# Nanobody mutations against tryptophan 2,3-dioxygenase

The target is tryptophan 2,3-dioxygenase from Cytophagales: MRTEKQHQLTEVHLLHRIWRNELELSLQEVNFWEDLLGTLGEGLEPGATDADTWRVEIDRLHHFRRLSTRLLSDTQIVDGEVADGVLKGHVLDRDTRLDHQYLRKEMDSFHAEFRAFKTEIRQYMVAQPTF

The starting nanobody binder, numbered sequentially along its chain: QVQLVESGGGLVQPGGSLRLSCVDSRSTYRIDRRNWYRQAPGKERELVAALTYSGYTFYADSVKGRFTISRDNAKNTVYLQMRDLKPEDTAVYYCNLRLPGRGGESPWGQGTQVTVSS

Here is the predicted structure of the unmutated complex.
């Protein structure tokens, strides 16, 4: 009989597809900001205060690239784990549910942190004399 | 507090095989995922294979069909069997573990060098 479990499996698969799309977009956004920051950095003198500030923004951007890449891999692994479990028994076992729940919490944290970063980097760029 | 120790690397000709081992002395913790990563010079560390607690295995596209991840729980060891090795497989290989909940991932060890060269 079609059940609450079937609806839960459909939601899990849909969320994994949504998260993959969001993470891929986030990587494109990181590329955009890296290009802008790279152009800005060409005129900065090593060791100057504005070069130090620029380095902080670049390092934070690279952090989000690494995090997005890791979460993309995690999403692929957990989605594969779910699909394998369905093929073997049409049941989402406890271990797989825990993996999905942990990934959901990480995605929630990622969304909040990346949104805050994008606000900060926009404000940083607007404050620059040449932008 | 427990370090992971990778071993089994070495110099091998193209087409050759190696089996990497990763020993974890922690016997009291559940391990949600066992991973193998590699890092070539000048590149970022990349995931190569993963084994979940449920037994699901994942492989990067570049190694599918050539590498096999497995475990021996009695020895607290995870293996990476590498076959049909290619020059692009040359890297330092690292294992790590994902722990339940907010336990995070284990610290990185020194890794084991794999060099594929004629």
């Amino acid at each position: 009989m079609r059940t609450e479990k079937q609806h839960q499996l459909t939601e899990v698969h849909l969320l994994h597809r949504i998260w993959r799309n969001e993470l891929e977009l986030s990587l494109q956004e990181v590329n955009f900001w890296e290009d802008l920051l790279g152009t800005l950095g060409e005129g900065l003198e090593p060791g100057a205060t504005d070069a130090d500030t620029w380095r902080v923004e670049i390092d934070r951007l690279h952090h989000f690239r690494r995090l997005s890449t890791r979460l993309l891999s995690d999403t692929q692994i957990v989605d594969g784990e779910v699909a394998d479990g369905v093929l073997k028994g049409h049941v989402l076992d406890r271990d797989t549910r825990l993996d999905h729940q942990y990934l959901r919490k990480e995605m929630d944290s990622f969304h909040a942190e990346f949104r805050a970063f994008k606000t900060e980097i926009r404000q940083y760029m607007v404050a620059q004399p040449t932008f | 507090q427990v370090q992971l120790v990778e071993s089994g690397g070495g110099l091998v000709q193209p087409g050759g095989s190696l089996r990497l081992s990763c020993v974890d002395s922690r016997s009291t913790y559940r391990i949600d995922r066992r991973n193998w990563y590699r890092q070539a010079p000048g590149k970022e560390r990349e995931l190569v294979a993963a084994l979940t607690y449920s037994g699901y295995t994942f492989y990067a596209d570049s190694v599918k069909g050539r590498f096999t991840i497995s475990r021996d729980n009695a020895k607290n060891t995870v293996y990476l069997q590498m076959r049909d090795l290619k020059p692009e497989d040359t890297a330092v290989y690292y294992c790590n573990l994902r722990l339940p909940g907010r336990g995070g991932e284990s610290p990185w060890g020194q890794g084991t060098q794999v060099t594929v060269s004629s």

All structures and binding changes here are computed predictions, not measurements.

## S54W + F58K

What happens with S54W + F58K in the binder's CDR2? Computed binding goes down sharply. Originally, Ser54 hydrogen-bonds to target Glu81 and Phe58 rests against target Gln76 and Ile77. The candidate has no reliable placement, and either mutation could be responsible.

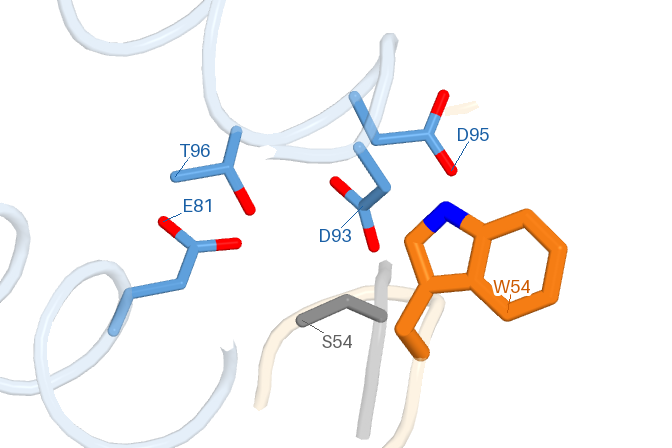
S54W overlaid on the earlier pose near target Glu81 and Asp95, with the old side chain gray, the new orange and target residues blue. In every panel, a dashed line is a polar contact in that particular model; the text goes by what most predictions agree on, which may be fewer bonds.

## Y56S

How does Y56S, also in CDR2, fare? It is expected to reduce affinity greatly. The binder's Tyr56 lies against target Gly80, Glu81 and Asp84. Serine probably cannot cover that stretch of helix, and no convincing complex emerges.

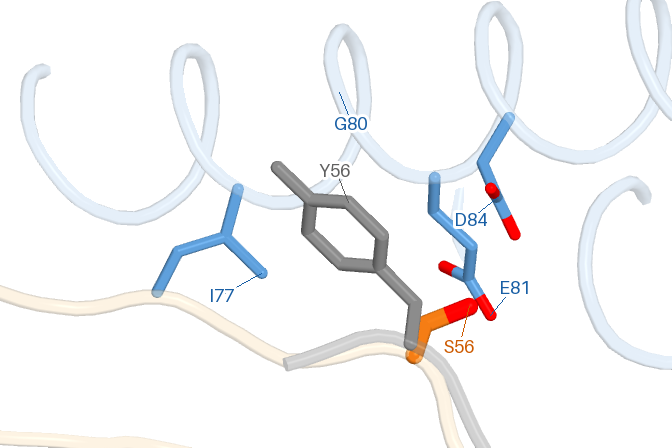
Y56S overlaid on the earlier pose beside target Gly80, Glu81 and Asp84.

## R30K + S54V

What about R30K in CDR1 with S54V? Computed binding drops steeply, and the pose becomes uncertain. The binder's Arg30 forms a salt bridge with target Asp95, close to the like-charged Arg94. Lysine keeps the charge, whereas valine lacks Ser54's hydroxyl for bonding to target Glu81, a plausible but unisolated cause.

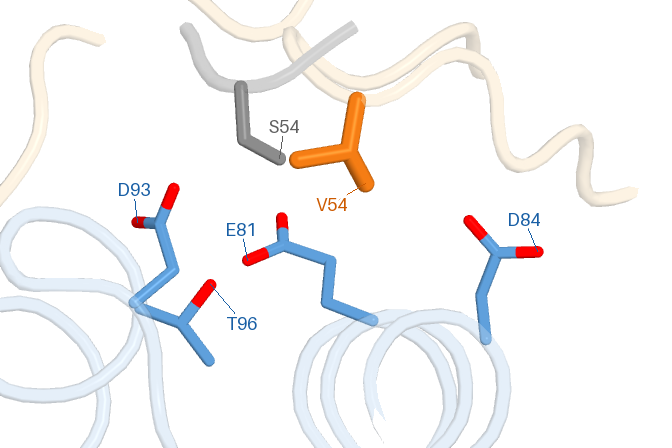
S54V near target Glu81, Asp84 and Asp93.

## Y56F

Does Y56F change the prediction? Yes, computed binding goes far down. Phenylalanine keeps the ring that the binder lays against target Gly80, Glu81 and Asp84, yet it finds no dependable pose. The missing hydroxyl seems to matter.

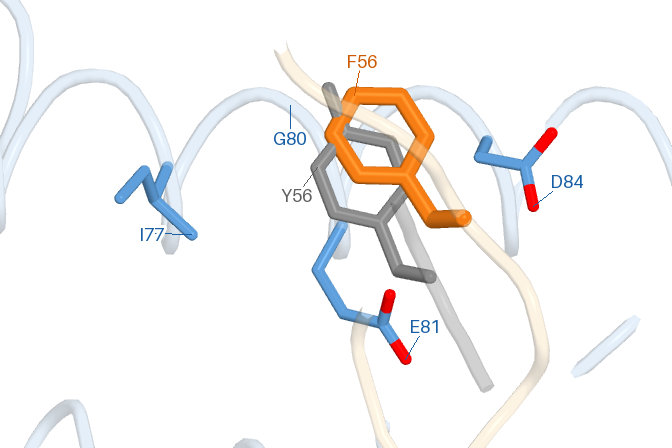
Y56F beside target Ile77, Gly80, Glu81 and Asp84.

## R33H + Y56Q

What follows from R33H in CDR1 with Y56Q? A large loss of affinity is expected. The binder gives up Arg33, which pairs with target Asp74 and touches Ile77, along with the Tyr56 ring. With no credible pose, their shares cannot be separated.

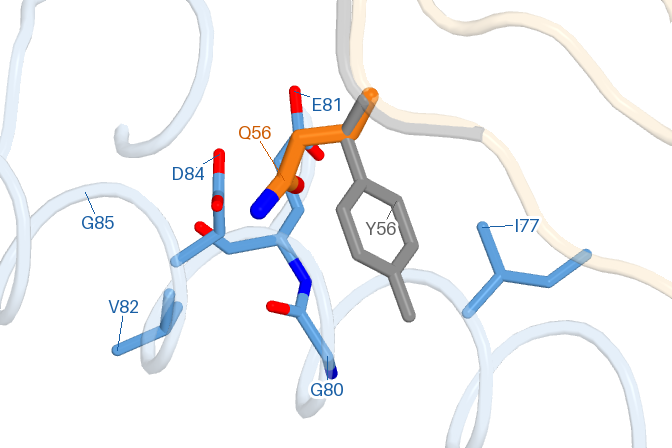
Y56Q overlaid on the earlier pose near target Gly80, Glu81 and Asp84.

## T52Q

What does T52Q do in CDR2? It sends computed binding down sharply. The binder's Thr52 both presses against target Glu81 and hydrogen-bonds to it. Glutamine is also polar but may be too long, and the model cannot place the candidate reliably.

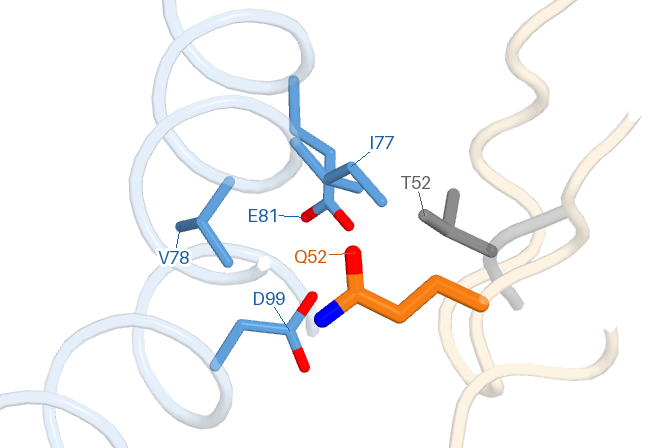
T52Q near target Ile77, Val78 and Glu81.

## Y53L + F58H

How do Y53L + F58H work out in CDR2? Computed binding goes up, and both are carried forward in the best design so far. Like their predecessors, the binder's Leu53 packs against target Asp95, and His58 against Gln76 and Ile77. Binder Pro100 newly meets target Tyr102, perhaps through a small shift in fit, but neither mutation can be credited alone.

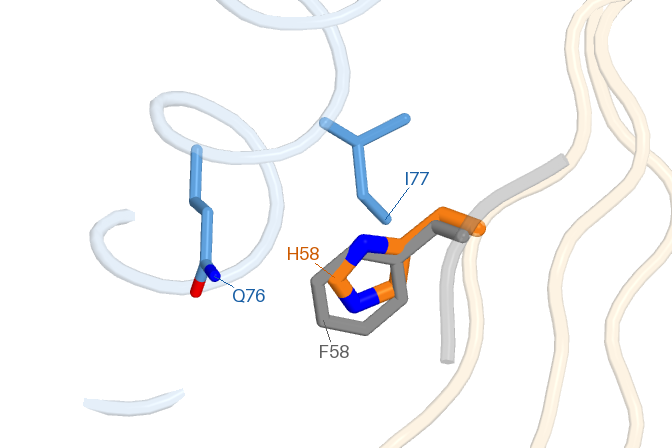
F58H beside target Gln76 and Ile77.

## Y56H + G101L

And Y56H with G101L in CDR3? The pair is expected to reduce affinity substantially, and the pose is unresolved. In the best design so far, Tyr56 also reaches target Ile77, while Gly101 makes no consistent contact. Histidine may cover the helix poorly, or leucine may restrict the loop.

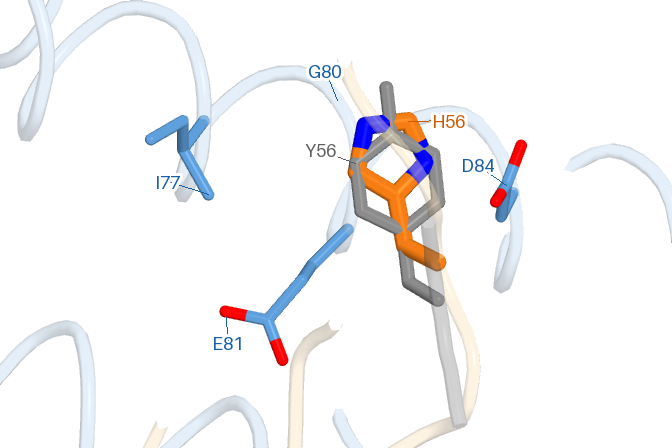
Y56H beside target Ile77, Gly80, Glu81 and Asp84.

## R98T

What is the effect of R98T in CDR3? Computed binding goes down. The binder's Arg98 forms salt bridges with target Asp74 and Glu106, despite the nearby positive Arg70. Threonine only grazes target Tyr102, apparently offering little in exchange.

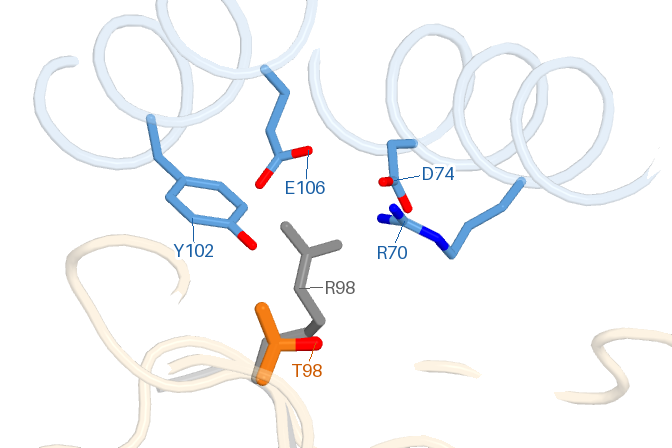
R98T among target Arg70, Asp74, Tyr102 and Glu106.

## Y56F with Leu53 and His58

How does Y56F fare in this background? A large drop in affinity is expected. This time the binder's Phe56 does sit against target Gly80, Glu81 and Asp84, though it misses Ile77. That small difference hardly explains the loss; the hydroxyl is again implicated, although no hydrogen bond is identified for it.

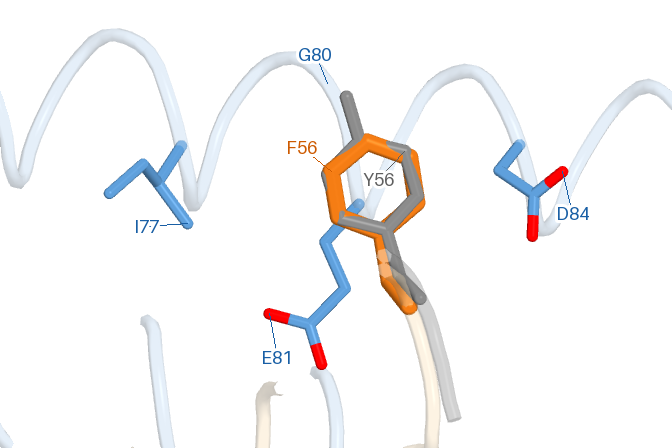
Y56F near target Ile77, Gly80, Glu81 and Asp84.

## S54K + Y56L

What comes of S54K + Y56L? Computed binding falls a long way, with no trustworthy pose. Lysine might seem suited to an acidic patch, but the pair replaces the binder's Ser54 and Tyr56, which both fit against target Glu81. Charge apparently does not compensate.

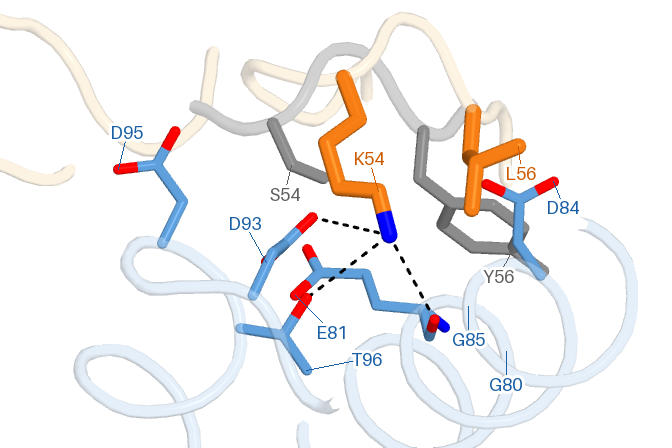
S54K + Y56L near target Glu81, Asp84 and Asp95.

## R30G + R98L

What happens with R30G + R98L? They are expected to enhance affinity, and both join the best design so far. The binder's Arg30, by now without its salt bridge, sits near target Arg94; glycine makes no lasting contact. Leu98 gives up the bridges to target Asp74 and Glu106 and just brushes Arg70 and Asp74. Binder Asp32 also leaves the vicinity of target Asp99, and binder Arg33 loses touch with Ile77.

Relief of like-charge repulsion may explain the gain. Since R98T also removes a positive charge yet lowers computed binding, leucine itself or R30G presumably contributes.

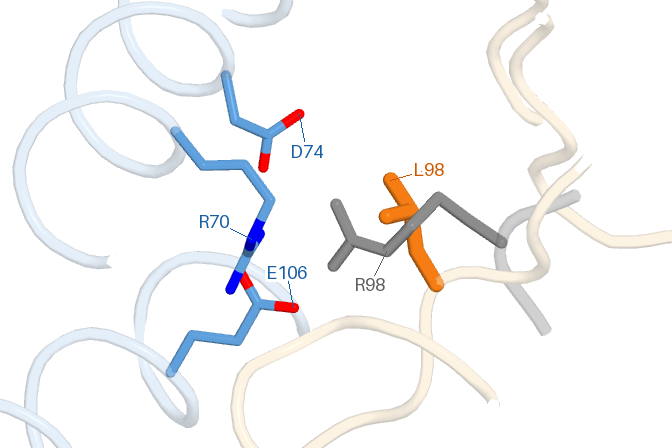
R98L near target Arg70, Asp74 and Glu106.

## Y56S with Gly30 and Leu98

How does Y56S perform here? Computed binding again goes down steeply, leaving the placement in doubt. The binder's Tyr56 still covers target Gly80, Glu81 and Asp84, and a hydroxyl without the ring appears insufficient.

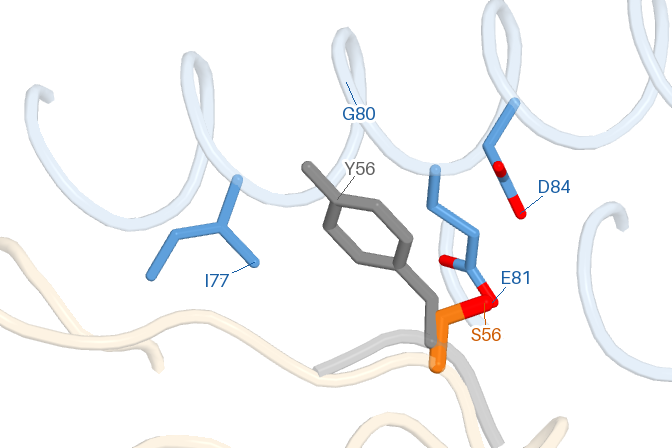
Y56S overlaid on the earlier pose near target Gly80, Glu81 and Asp84.

## T52I

What about T52I? It is expected to reduce affinity markedly, and no clear pose emerges. Isoleucine is branched like the binder's Thr52, but it is larger and its side chain cannot hydrogen-bond to target Glu81.

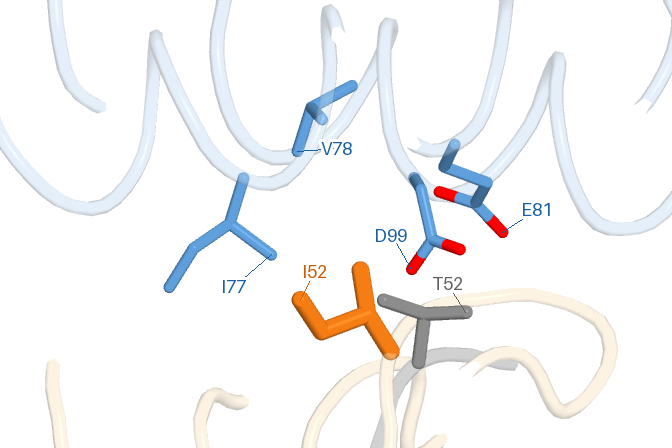
T52I overlaid on the earlier pose near target Ile77, Val78 and Glu81.

## T52N + G104K

How do T52N and the CDR3 mutation G104K fare together? Computed binding goes far down, without a settled pose. Asparagine may not reproduce the geometry of binder Thr52 at target Glu81. Binder Gly104 skims target Arg70 and Glu106, so lysine could also bring crowding or repulsion.

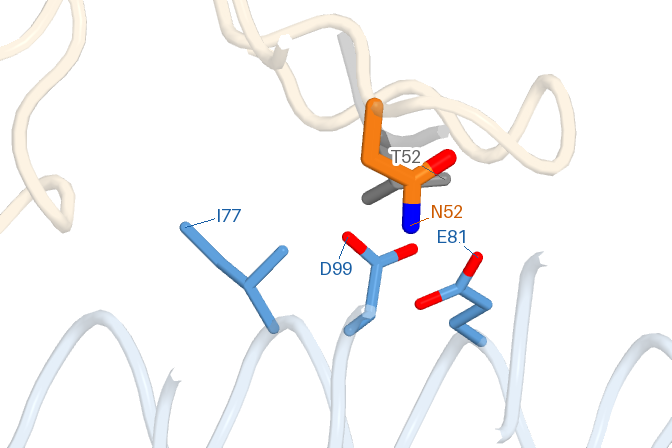
T52N overlaid on the earlier pose near target Ile77, Glu81 and Asp99.

## S54H + P100L

What does S54H do alongside P100L in CDR3? A major loss of affinity is expected. The binder's Ser54 now bonds to target Glu81 through both backbone and side chain, while Pro100 rests on target Tyr102. Either replacement could disturb the fit, and the candidate cannot be reliably positioned.

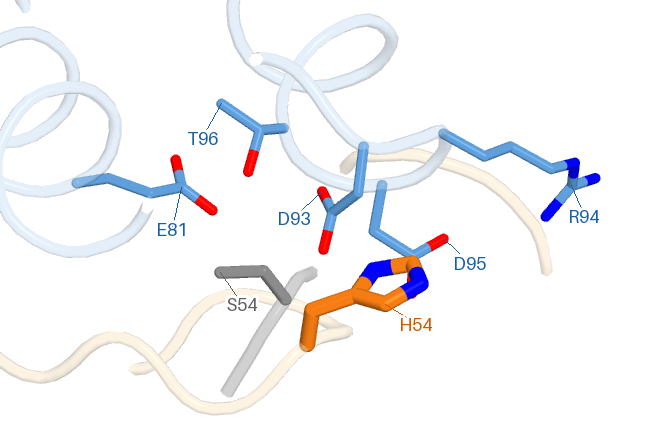
S54H overlaid on the earlier pose near target Glu81, Asp93 and Asp95.

## T52G + G101N

What results from T52G + G101N? Computed binding drops heavily, and the pose is uncertain. Glycine removes the binder side chain that grips target Glu81, a likely cause. Binder Gly101 lightly touches target Glu106 and Ser109, so asparagine there may contribute too.

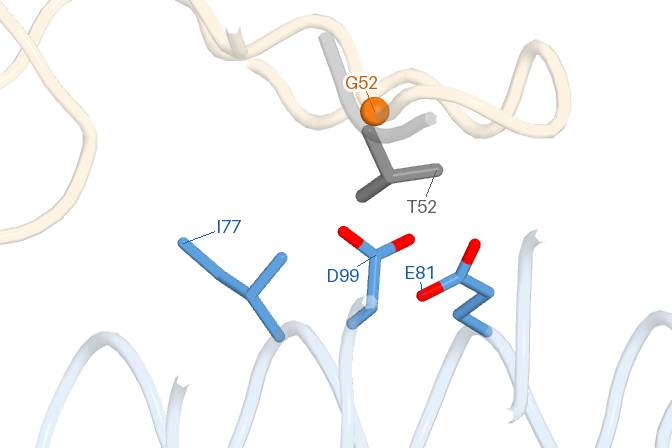
T52G overlaid on the earlier pose near target Ile77, Glu81 and Asp99.

## R33A

What is the effect of R33A? Computed binding goes up, and the mutation is kept. The binder's Arg33 bridges to target Asp74 and Asp99, whereas alanine makes no steady contact. Binder Leu98 now packs against target Asp74 and Ile77, and binder Asn96 hydrogen-bonds to target Arg70, though Pro100 leaves target Tyr102. Removing the long side chain may let CDR3 settle closer, outweighing the lost salt bridges.

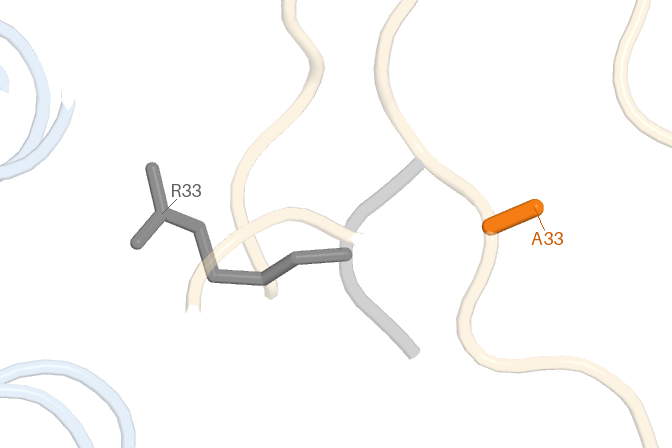
R33A with the old binder overlaid on the new pose and no target residue close enough to draw.

## What the predictions favor

The best design overall carries R30G + R33A + Y53L + F58H + R98L, with a confidently modelled interface and computed binding far above the start: QVQLVESGGGLVQPGGSLRLSCVDSRSTYGIDARNWYRQAPGKERELVAALTLSGYTHYADSVKGRFTISRDNAKNTVYLQMRDLKPEDTAVYYCNLLLPGRGGESPWGQGTQVTVSS

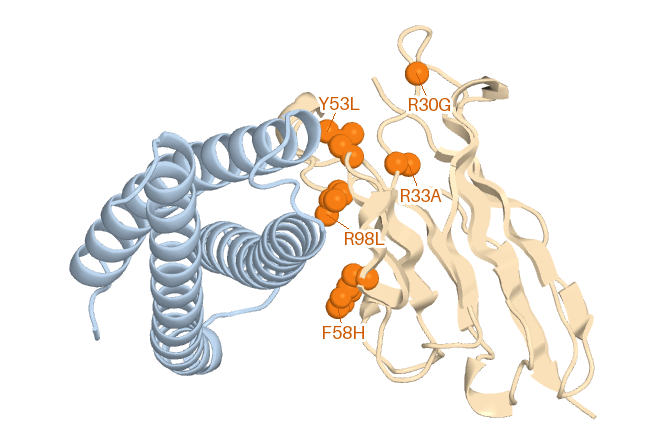
The final complex, with the target pale blue, the binder pale orange and mutated side chains as orange spheres.

The predictions favor a CDR2 fitted closely around target Glu81, with the binder's small hydroxyl-bearing Thr52 and Ser54 supplying hydrogen bonds and Tyr56 covering the helix. Every candidate altering these positions loses much computed binding, although Ser54 is only changed alongside other residues. Nearby, binder Leu53 packs against target Asp95, Leu98 and Asp99, while binder Ala50 and His58 meet target Ile77.

In CDR3, they favor nonpolar packing backed by hydrogen bonds. Binder Leu98 contacts target Asp74 and Ile77, and binder Leu99 contacts target Asp74, Asp99, Tyr102 and Leu103. The binder's Asn96 and Leu97 backbone bond to target Arg70, on which binder Pro100 rests, and the binder's Gly101 backbone bonds to target Glu106.

Although this surface is acidic, more salt bridges do not guarantee higher predicted affinity. Binder Arg34 pairs with target Asp99, but the favored design has small residues at binder positions 30 and 33. The predictions argue against positive side chains near target Arg70 and Arg94, against extra bulk at binder positions 52 and 54, and against replacing Tyr56, even with phenylalanine.